An antibody Fv against a cyanovirin-N domain protein

The surface this antibody covers has two parts: a patch of β-strands bearing leucine and phenylalanine side chains, and a border of polar loops that includes an acidic C-terminal tail. It belongs to a cyanovirin-N domain-containing protein from Piloderma croceum. All structures and outcomes here are computed, and none has been tested by experiment.

Target sequence: MKSTSIFVAVGLAFCQLAAAAPKASSANSIDIQWWTQTNFTGSTDSGDAMPGKCYSLRNPFRDTVQSLQVDSESTCLFFILDACVGQSLFLNGSMEVLPSPFPNNTLSYMCADDTSD

Starting Fv: VH: QVQLVQSGAEVKKPGSSVKVSCKASGGTKPTPYIGWVRQAPGQGLEWVGSVVPNRGTTNYARKFQGRVTITADKSSNIAYMELTSLRFEDTAVYYCARVVKFELPRYGDTDDLVVDVWGQGTTVTVSS VL: QSALTQPPSASGSPGQSVTISCTGTYNNVNVLSAISWYQQHAGKVPKLMIFELYPVSSGVPDRFSGSKSGNTASLTVSGLQAEDEADYYCSSYDGNEDYQVFGGGTKLTVL

The two are predicted to dock like this:
């Protein structure tokens, strides 16, 4: 005996997933992940970056990042100001503890154009 | 992580040519952009050149213009540097290195290039 | 003529700080372009240490740092150690020649 209540519960569960913003996808994008605490702990989020384009960190991650991971085959710069200006941190791979002045002070990033594609 | 392995040492006569190879391995991306730097015995580092990504333009150093050709084969992940009309002063270690390029909003329209992974070097000796 | 000028040598005792300068010429290169610094131990391949002001990886000791002022970039090595004895090169893009250039190199001696 199969109940009609089962298919109603499934329908309600998928409404929340459908409300989530879809992640932008590109064939040549670079994956980046950031954390609000050292050693890849605390709150986290990720982004896709097209080579050569400047991106702003969005709240609540503005001025909160303390550790970073970039796709190990890629290189990115991280900036203390928006619009990819100001002092920059060069990163290829992971950094468990950011050097001064970048902890809790990073606002934007850009990834390198390092292939012929 | 990307590794760069170069072809072996070469001994050449003046007036001849050399073609040095640089194979990229250990990555999943297409052939990385490769620049070439040389170092004569007891001397400093000297840029030789590269091909600028996605433009097909070259950035050969002035002293090598007309004698150097830098190419890459995407299917094999091998870059090449060929130097012709060899002279005694071309005796050096020739390094390949991975080039990363940034186009930052800066004063002027300049590219910023960084070489971050180096090959082991290829010794080219020009002697009679 | 190289567009980036470095002193040919520098020295310091263990624990001291040493600064190596890198100066662009007026018409060839200025330090508005990104500056990178390379270390080369005798008989070894060069290694990228600094991009602009900061170490490029956690494998580069944070006692290495860069600075820029006007048309001069500097590499500072604090807490000098014996293994810091090496040749050091600055590099930047020459906007007039349209390619990368290196400074002449500085031999750092640890006394």
């Amino acid at each position: 005996m199969k109940s009609t209540s089962i298919f109603v519960a499934v329908g309600l569960a998928f409404c929340q997933l459908a409300a989530a913003a879809p992640k932008a996808s590109s064939a040549n994008s670079i994956d980046i992940q950031w954390w609000t605490q050292t050693n890849f702990t605390g709150s986290t989020d990720s982004g896709d970056a097209m080579p050569g384009k400047c991106y702003s960190l969005r709240n609540p991650f503005r001025d909160t990042v303390q550790s970073l991971q970039v796709d190990s085959e890629s290189t990115c710069l991280f900036f203390i100001l928006d619009a990819c200006v100001g002092q920059s941190l060069f990163l290829n791979g992971s950094m468990e503890v950011l050097p001064s002045p970048f902890p809790n002070n990073t606002l934007s990033y850009m990834c390198a154009d390092d292939t012929s594609d | 992580q990307v590794q760069l392995v170069q072809s072996g040492a070469e001994v050449k006569k003046p007036g001849s040519s050399v073609k040095v190879s640089c194979k990229a391995s250990g990555g999943t991306k297409p052939t990385p952009y490769i620049g070439w730097v040389r170092q004569a015995p007891g001397q400093g580092l000297e840029w030789v050149g590269s091909v600028v990504p996605n433009r097909g333009t070259t950035n050969y150093a002035r002293k090598f213009q007309g004698r150097v050709t830098i190419t890459a084969d995407k299917s094999s992940n091998i870059a090449y540097m060929e130097l012709t009309s060899l002279r005694f002063e071309d005796t050096a270690v020739y390094y390949c290195a991975r080039v990363v390029k940034f186009e930052l909003p800066r004063y002027g329209d300049t590219d910023d290039l960084v070489v971050d992974v180096w090959g082991q070097g290829t010794t080219v000796t020009v002697s009679s | 003529q190289s567009a980036l000028t470095q002193p040919p040598s520098a020295s310091g005792s263990p624990g001291q700080s040493v600064t190596i300068s890198c100066t662009g010429t007026y018409n060839n290169v200025n330090v508005l372009s990104a500056i990178s610094w390379y270390q080369q131990h005798a008989g070894k391949v060069p290694k990228l240490m600094i991009f602009e002001l900061y170490p490029v990886s956690s494998g580069v000791p944070d006692r290495f740092s860069g600075s820029k002022s006007g048309n001069t970039a500097s590499l500072t090595v604090s807490g000098l150690q014996a293994e810091d004895e090496a040749d050091y090169y600055c590099s930047s893009y020459d906007g007039n020649e349209d390619y990368q250039v290196f400074g002449g190199g500085t031999k750092l001696t640890v006394l």

Numbering is sequential along each chain. Antibody residues are marked heavy or light, and unmarked residues are the target's. Initially, heavy CDR-H3 and the light CDR-L2 region cover Leu77, Phe79 and Phe90, while heavy CDR-H1 lies beside Glu73. Each variant is compared with the parent sequence, the best design up to that point.

(1) Heavy aspartate 112 changes to alanine in CDR-H3, where the aspartate has no lasting contact with the target. The variant comes out ahead in the prediction and becomes the parent sequence. The alanine makes no steady contact either, although heavy Val100 now meets Thr75. The benefit is presumably indirect, perhaps from a shift in the loop or less negative charge near an acidic surface.

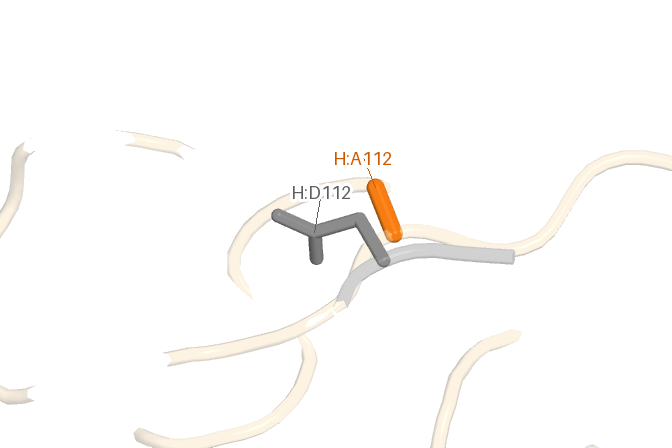
Heavy aspartate 112 to alanine, with no target residue near enough to draw; close-ups show old side chains in gray, new ones in orange and the target in blue. Dashes in these pictures mark polar contacts in a single prediction; the discussion ignores those that don't recur across predictions.

(2) Heavy valine 100 to isoleucine, phenylalanine 102 to valine and aspartate 109 to asparagine accompany light glutamate 52 to lysine. Heavy Val100 touches Thr75, Phe90 and Ala112, heavy Phe102 spreads over Thr75 to Leu77, Phe90 and Met110 to Ala112, and the acidic residues have no regular partners. The set is predicted to be strongly deleterious, and no reliable binding arrangement emerges. Losing the broad aromatic ring is a plausible cause, though it is not tested alone.

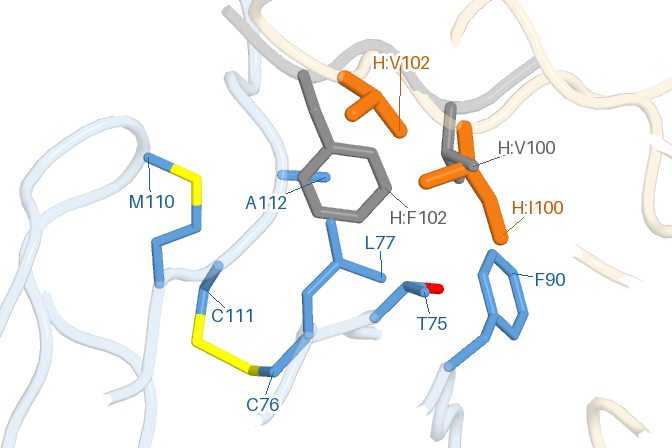
Heavy phenylalanine 102 to valine and valine 100 to isoleucine, overlaid on the parent's pose near Leu77, Phe90 and Met110.

(3) Heavy aspartate 116, which only grazes Thr75, Phe90 and Asn92 from CDR-H3, becomes asparagine. The substitution is predicted to be neutral and is not kept. The amide hydrogen-bonds to Thr75, heavy Lys29 gains a bond to Ser74, and heavy Glu103 no longer crowds the like-charged Asp113. These apparent gains do not add up to an advantage.

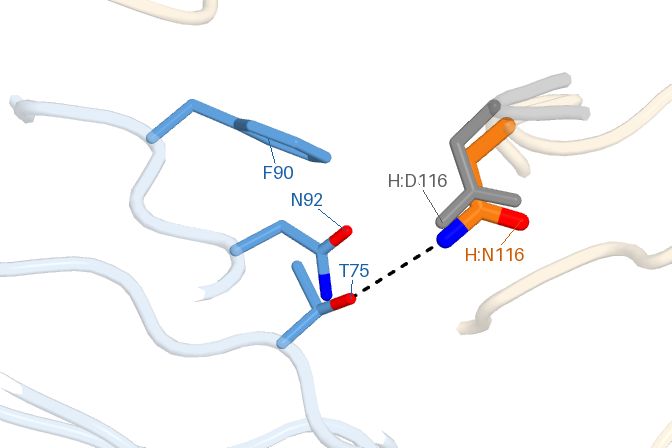
Heavy aspartate 116 to asparagine beside Thr75, Phe90 and Asn92.

(4) This variant combines heavy lysine 29 to asparagine and aspartate 109 to tyrosine with light tyrosine 54 to isoleucine and valine 56 to leucine. Heavy Lys29 pairs with Asp71 and bonds to Glu73, while heavy Asp109 is unengaged. Light Tyr54 bonds to Gln87 and rests on Pro101 and Phe102, and light Val56 touches Phe90. The prediction puts the variant far behind. Heavy Asn29 loses hold of the target, and light Ile54 retains only Phe102, so losses in both chains may contribute.

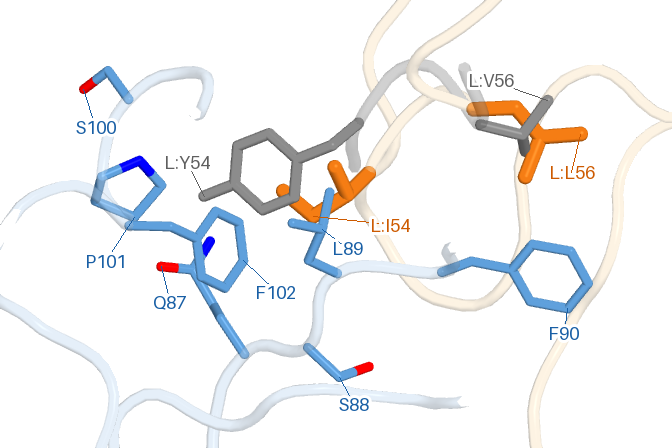
Light tyrosine 54 to isoleucine and valine 56 to leucine near Gln87, Phe90, Pro101 and Phe102.

(5) In CDR-H3, heavy lysine 101 becomes arginine and heavy aspartate 111 becomes isoleucine. The lysine shares a main-chain hydrogen bond with Asp113, and the aspartate has no steady partner. The pair is predicted to be beneficial and is carried forward. Heavy Arg101 keeps that bond and adds a salt bridge to Asp113, an interaction that suits its flat guanidinium group. This is the likelier source of the gain, although heavy Ile111, still out of contact, also removes a negative charge.

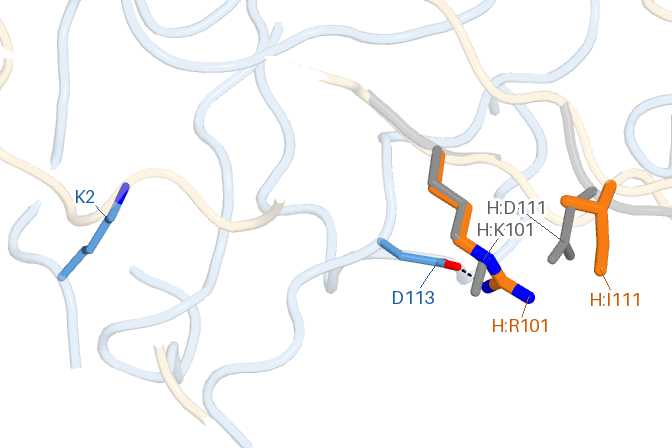
Heavy lysine 101 to arginine and aspartate 111 to isoleucine, with Lys2 and Asp113.

(6) Heavy glycine 27 to lysine and arginine 55 to glycine join light phenylalanine 51 to aspartate and tyrosine 54 to lysine. Heavy Gly27 skims Glu73, heavy Arg55 pairs with Asp117, light Phe51 lies against Leu77 and Phe90, and light Tyr54 holds Gln87, Pro101 and Phe102. The variant comes out far behind in the prediction, without a dependable placement on the target. Putting charges where aromatic rings met nonpolar surface is probably costly, as may be losing the salt bridge.

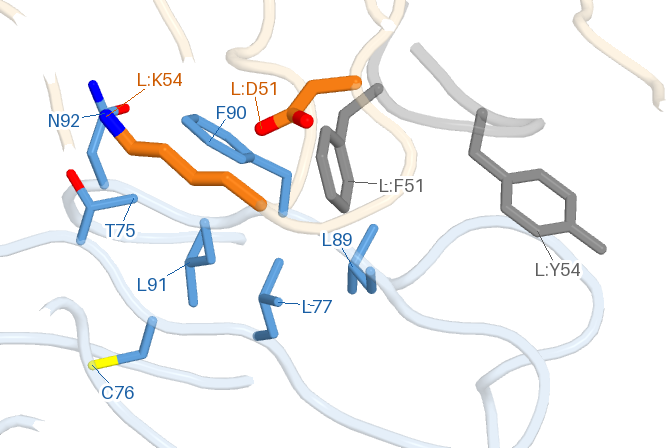
Light tyrosine 54 to lysine and phenylalanine 51 to aspartate, overlaid on the parent's pose near Leu77, Leu89 and Phe90.

(7) Heavy lysine 29 to arginine, valine 52 to asparagine and threonine 57 to serine come with light aspartate 98 to arginine. Heavy Lys29 engages Asp71 and Glu73, heavy Val52 touches Thr115, and the others make no persistent contact. This combination is predicted to be beneficial and becomes the parent sequence. Heavy Arg29 keeps the lysine's partners and reaches the Ser29 backbone, while light Arg98 stays out of contact. Along the tail, heavy Asn52 and Tyr33 bond to the Ser116 backbone, heavy Asn54 to the Asp114 backbone, and heavy Ser57 to Asp117. Satisfying the tail's exposed polar groups probably helps, but no single substitution can take the credit.

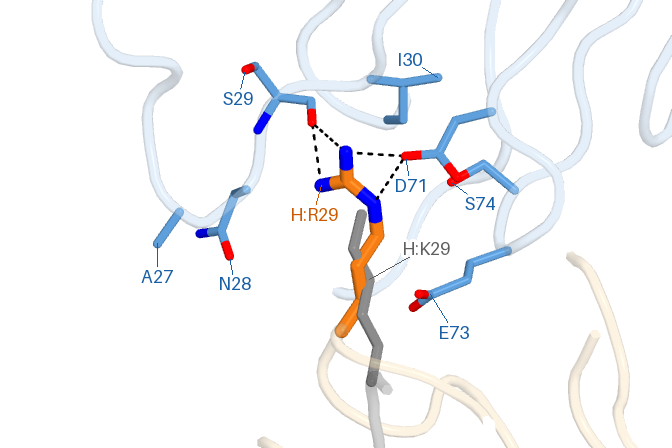
Heavy lysine 29 to arginine among Ser29, Asp71 and Glu73.

(8) Heavy serine 57 to phenylalanine and aspartate 116 to glutamate are tried with light tyrosine 54 to alanine and serine 58 to tyrosine. The heavy residues bond to Asp117 and Thr75 respectively, light Tyr54 spans Gln87, Pro101 and Phe102, and light Ser58 brushes Met95. The variant falls behind in the prediction. Heavy Glu116 adds a bond to Asn92 and light Tyr58 meets Ser94, but heavy Phe57 merely leans on Asp117, and light Ala54 touches only Pro99 and Phe102. The lost hydroxyl bonds may outweigh the additions.

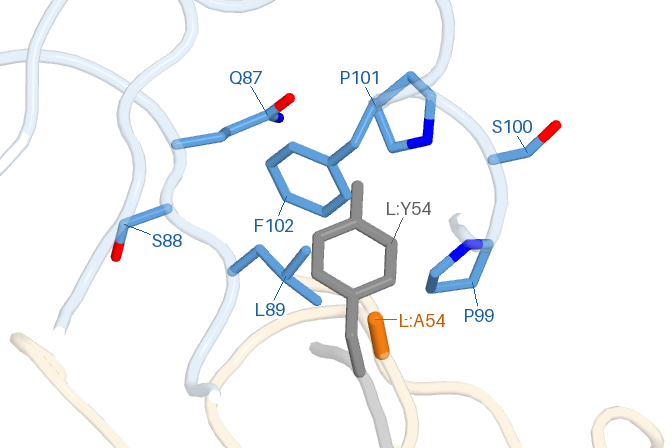
Light tyrosine 54 to alanine near Gln87, Pro99, Pro101 and Phe102.

(9) Light valine 56, a CDR-L2 residue resting against Phe90, changes to threonine. The prediction comes out level, and the parent sequence stays. Threonine still touches Phe90, suggesting that its similar branched shape suffices and a hydroxyl is tolerated.

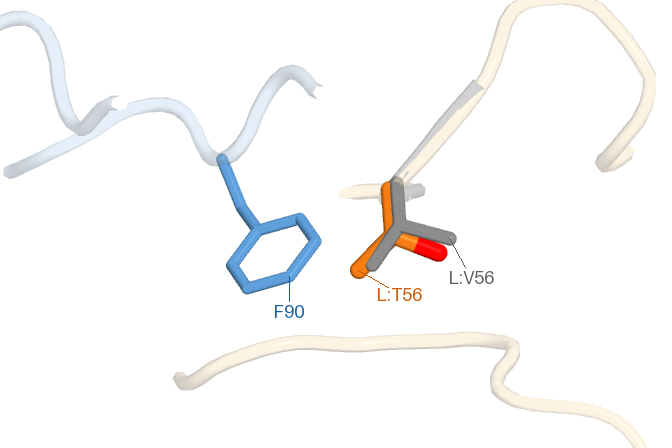
Light valine 56 to threonine beside Phe90.

(10) The substitutions are heavy tyrosine 33 to glycine, asparagine 52 to arginine and leucine 104 to phenylalanine, plus light leucine 53 to isoleucine. Heavy Tyr33 and Asn52 bond to the Ser116 backbone, heavy Leu104 meets Phe79, and light Leu53 meets Gln87. Together the changes are predicted to be strongly deleterious. Heavy Phe104 turns to Leu77 and Met110, and light Ile53 disengages. The tail loses its bonds from heavy positions 33, 52, 54, 55 and 57, which probably explains much of the decline.

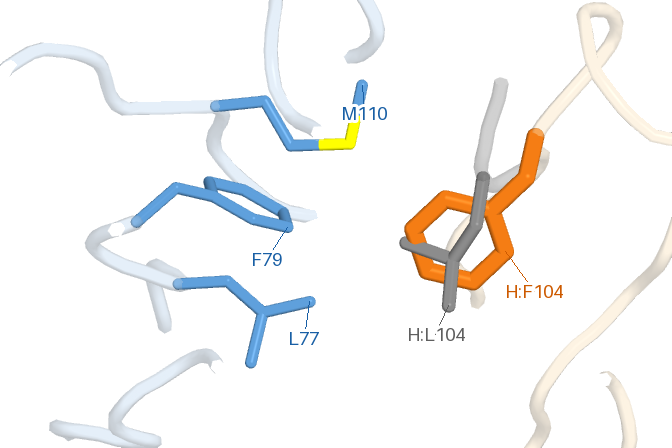
Heavy leucine 104 to phenylalanine near Leu77, Phe79 and Met110.

(11) Heavy arginine 101, which holds Asp113 through both main chain and side chain, becomes glycine. This single substitution leaves the variant far behind in the prediction. The main-chain bond survives, but the salt bridge goes, along with bonds from heavy Tyr33, Asn54 and Arg55 to the tail. The arginine appears to position the tail for these partners, and glycine may also loosen CDR-H3.

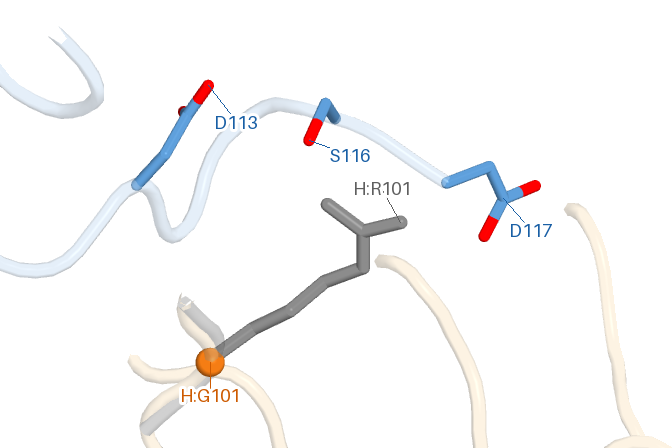
Heavy arginine 101 to glycine with Asp113, Ser116 and Asp117.

(12) Heavy arginine 55 to glutamate is paired with heavy proline 105 to tryptophan. The arginine bonds to the Thr115 backbone, and the proline sits against Cys84. The predicted effect is strongly deleterious. Heavy Glu55 leaves the target, and heavy Trp105 only skims Ala83. Heavy Asn54 switches to Thr115, and the bonds to Ser116 disappear. Repulsion from the acidic tail and a reshaped CDR-H3 are both possible causes.

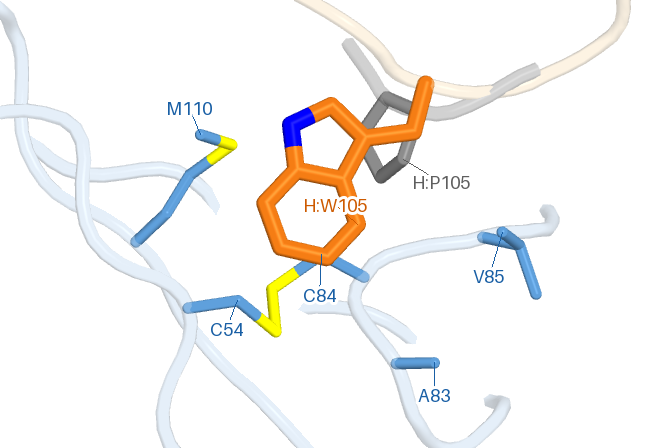
Heavy proline 105 to tryptophan near Ala83, Cys84 and Val85.

(13) Light phenylalanine 51, a framework residue touching Leu77 and Phe90, changes to methionine. The variant comes out far behind in the prediction. Methionine keeps Phe90 but loses Leu77, and a new contact between heavy Arg29 and Ile30 does not compensate. Hydrophobicity alone seems insufficient where a rigid ring can span both residues.

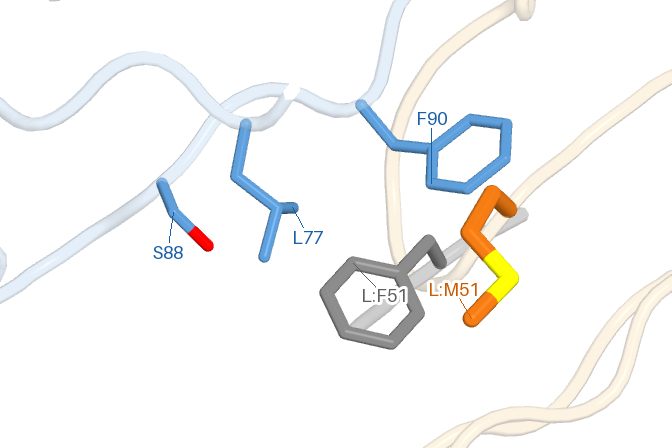
Light phenylalanine 51 to methionine with Leu77, Ser88 and Phe90.

(14) Heavy arginine 101 to glycine, phenylalanine 102 to leucine and proline 105 to tyrosine accompany light tyrosine 54 to methionine. The original residues engage, respectively, Asp113, the patch around Leu77, Cys84, and Gln87 with Pro101 and Phe102. The set is predicted to be severely deleterious, and its position on the target is uncertain. The glycine is already costly alone, so the other substitutions cannot be judged separately.

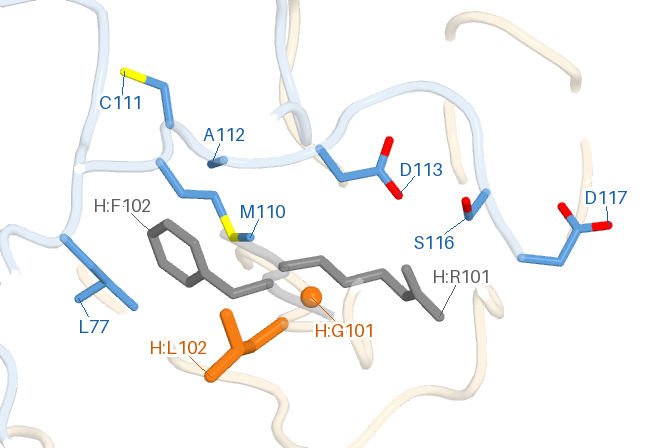
Heavy phenylalanine 102 to leucine and arginine 101 to glycine, overlaid on the parent's pose near Leu77, Met110 and Asp113.

(15) Heavy serine 57, bonded to Asp117, becomes glutamate, and heavy glutamate 103, at the fringe of Met110, becomes tyrosine. The pair comes out behind in the prediction. Heavy Tyr103 remains marginal, heavy Glu57 finds no partner, and heavy Tyr33, Asn52 and Asn54 lose their bonds to the tail. A carboxylate introduced near Asp117 may push the tail away.

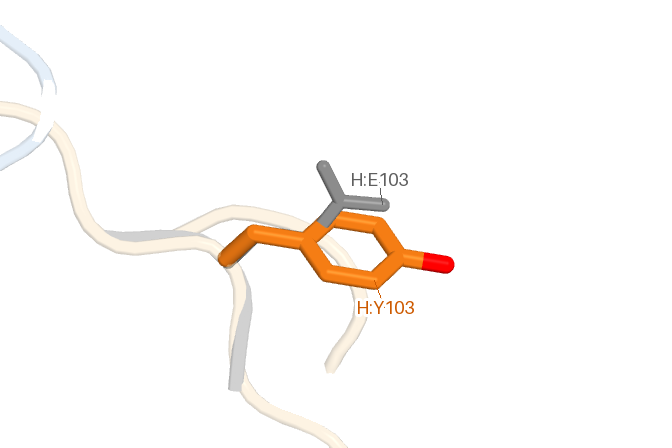
Heavy glutamate 103 to tyrosine, with no target residue within drawing distance.

(16) Heavy proline 105 to leucine is combined with light serine 58 to tyrosine. The proline contacts Cys84, and the serine lightly brushes Met95. The prediction places this variant far behind. Light Tyr58 settles against Met95, but heavy Leu105 only grazes Ala83 to Val85, and heavy Asn54 releases Asp114. Proline may brace CDR-H3, although these modest contact changes do not fully explain the loss.

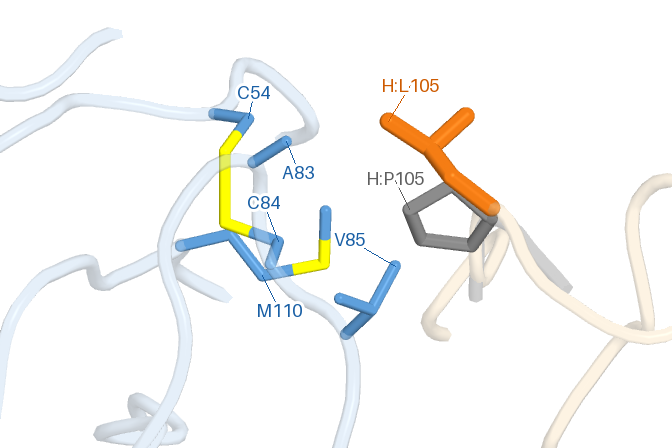
Heavy proline 105 to leucine near Ala83, Cys84 and Val85.

(17) Light leucine 53 to glutamate joins light valine 56 to threonine, replacing residues that touch Gln87 and Phe90 respectively. The pair is predicted to be neutral and is not kept. Light Thr56 retains Phe90, light Glu53 disengages, heavy Val2 meets Glu73, and heavy Asn54 loses its bond to Asp114. Neither lost contact appears essential.

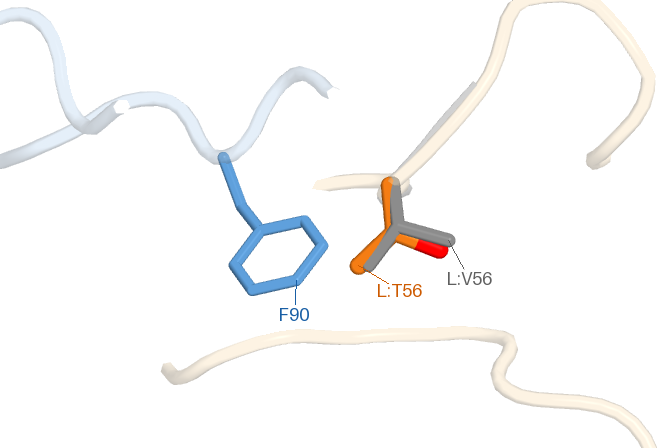
Light valine 56 to threonine next to Phe90.

The best design is variant 7, which includes the substitutions of variants 1 and 5. It comes out far ahead of the starting Fv in the prediction, with a confidently modelled interface.

Final Fv: VH: QVQLVQSGAEVKKPGSSVKVSCKASGGTRPTPYIGWVRQAPGQGLEWVGSVNPNRGSTNYARKFQGRVTITADKSSNIAYMELTSLRFEDTAVYYCARVVRFELPRYGDTIALVVDVWGQGTTVTVSS VL: QSALTQPPSASGSPGQSVTISCTGTYNNVNVLSAISWYQQHAGKVPKLMIFELYPVSSGVPDRFSGSKSGNTASLTVSGLQAEDEADYYCSSYDGNERYQVFGGGTKLTVL

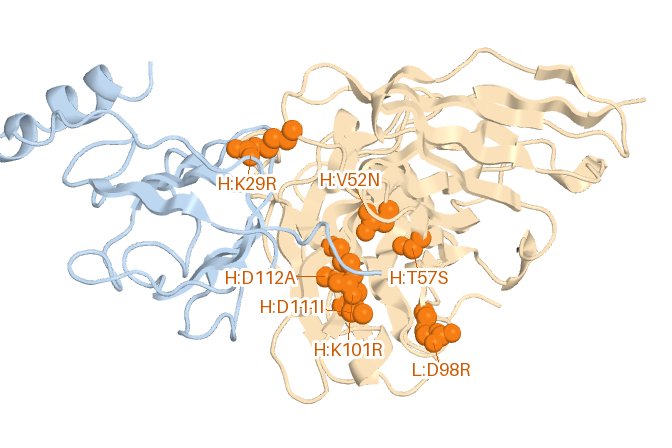
The final complex, with the target in pale blue, the antibody in pale orange and side chains that differ from the start as orange spheres.

On the hydrophobic patch around Leu77 and Phe90, the predictions favor aromatic rings at light 51 and probably heavy 102, supported by nonpolar heavy Val100 and Leu104. Light Tyr54 and heavy Pro105 also seem worth keeping, since every variant replacing them falls behind, though always with other substitutions present. Light 56 accepts valine or threonine, light 53 tolerates glutamate, and heavy 116 accepts aspartate or asparagine.

Along the acidic border, the predictions favor arginine at heavy 101 for Asp113 and, less directly, at heavy 29 for Asp71. Hydrogen-bond donors at heavy 33, 52, 55 and 57 suit the tail, and alanine is preferred to aspartate at heavy 112. The changes to avoid are removing the heavy 101 side chain, replacing the light 51 ring and, probably, placing carboxylates in CDR-H2 where it faces the tail.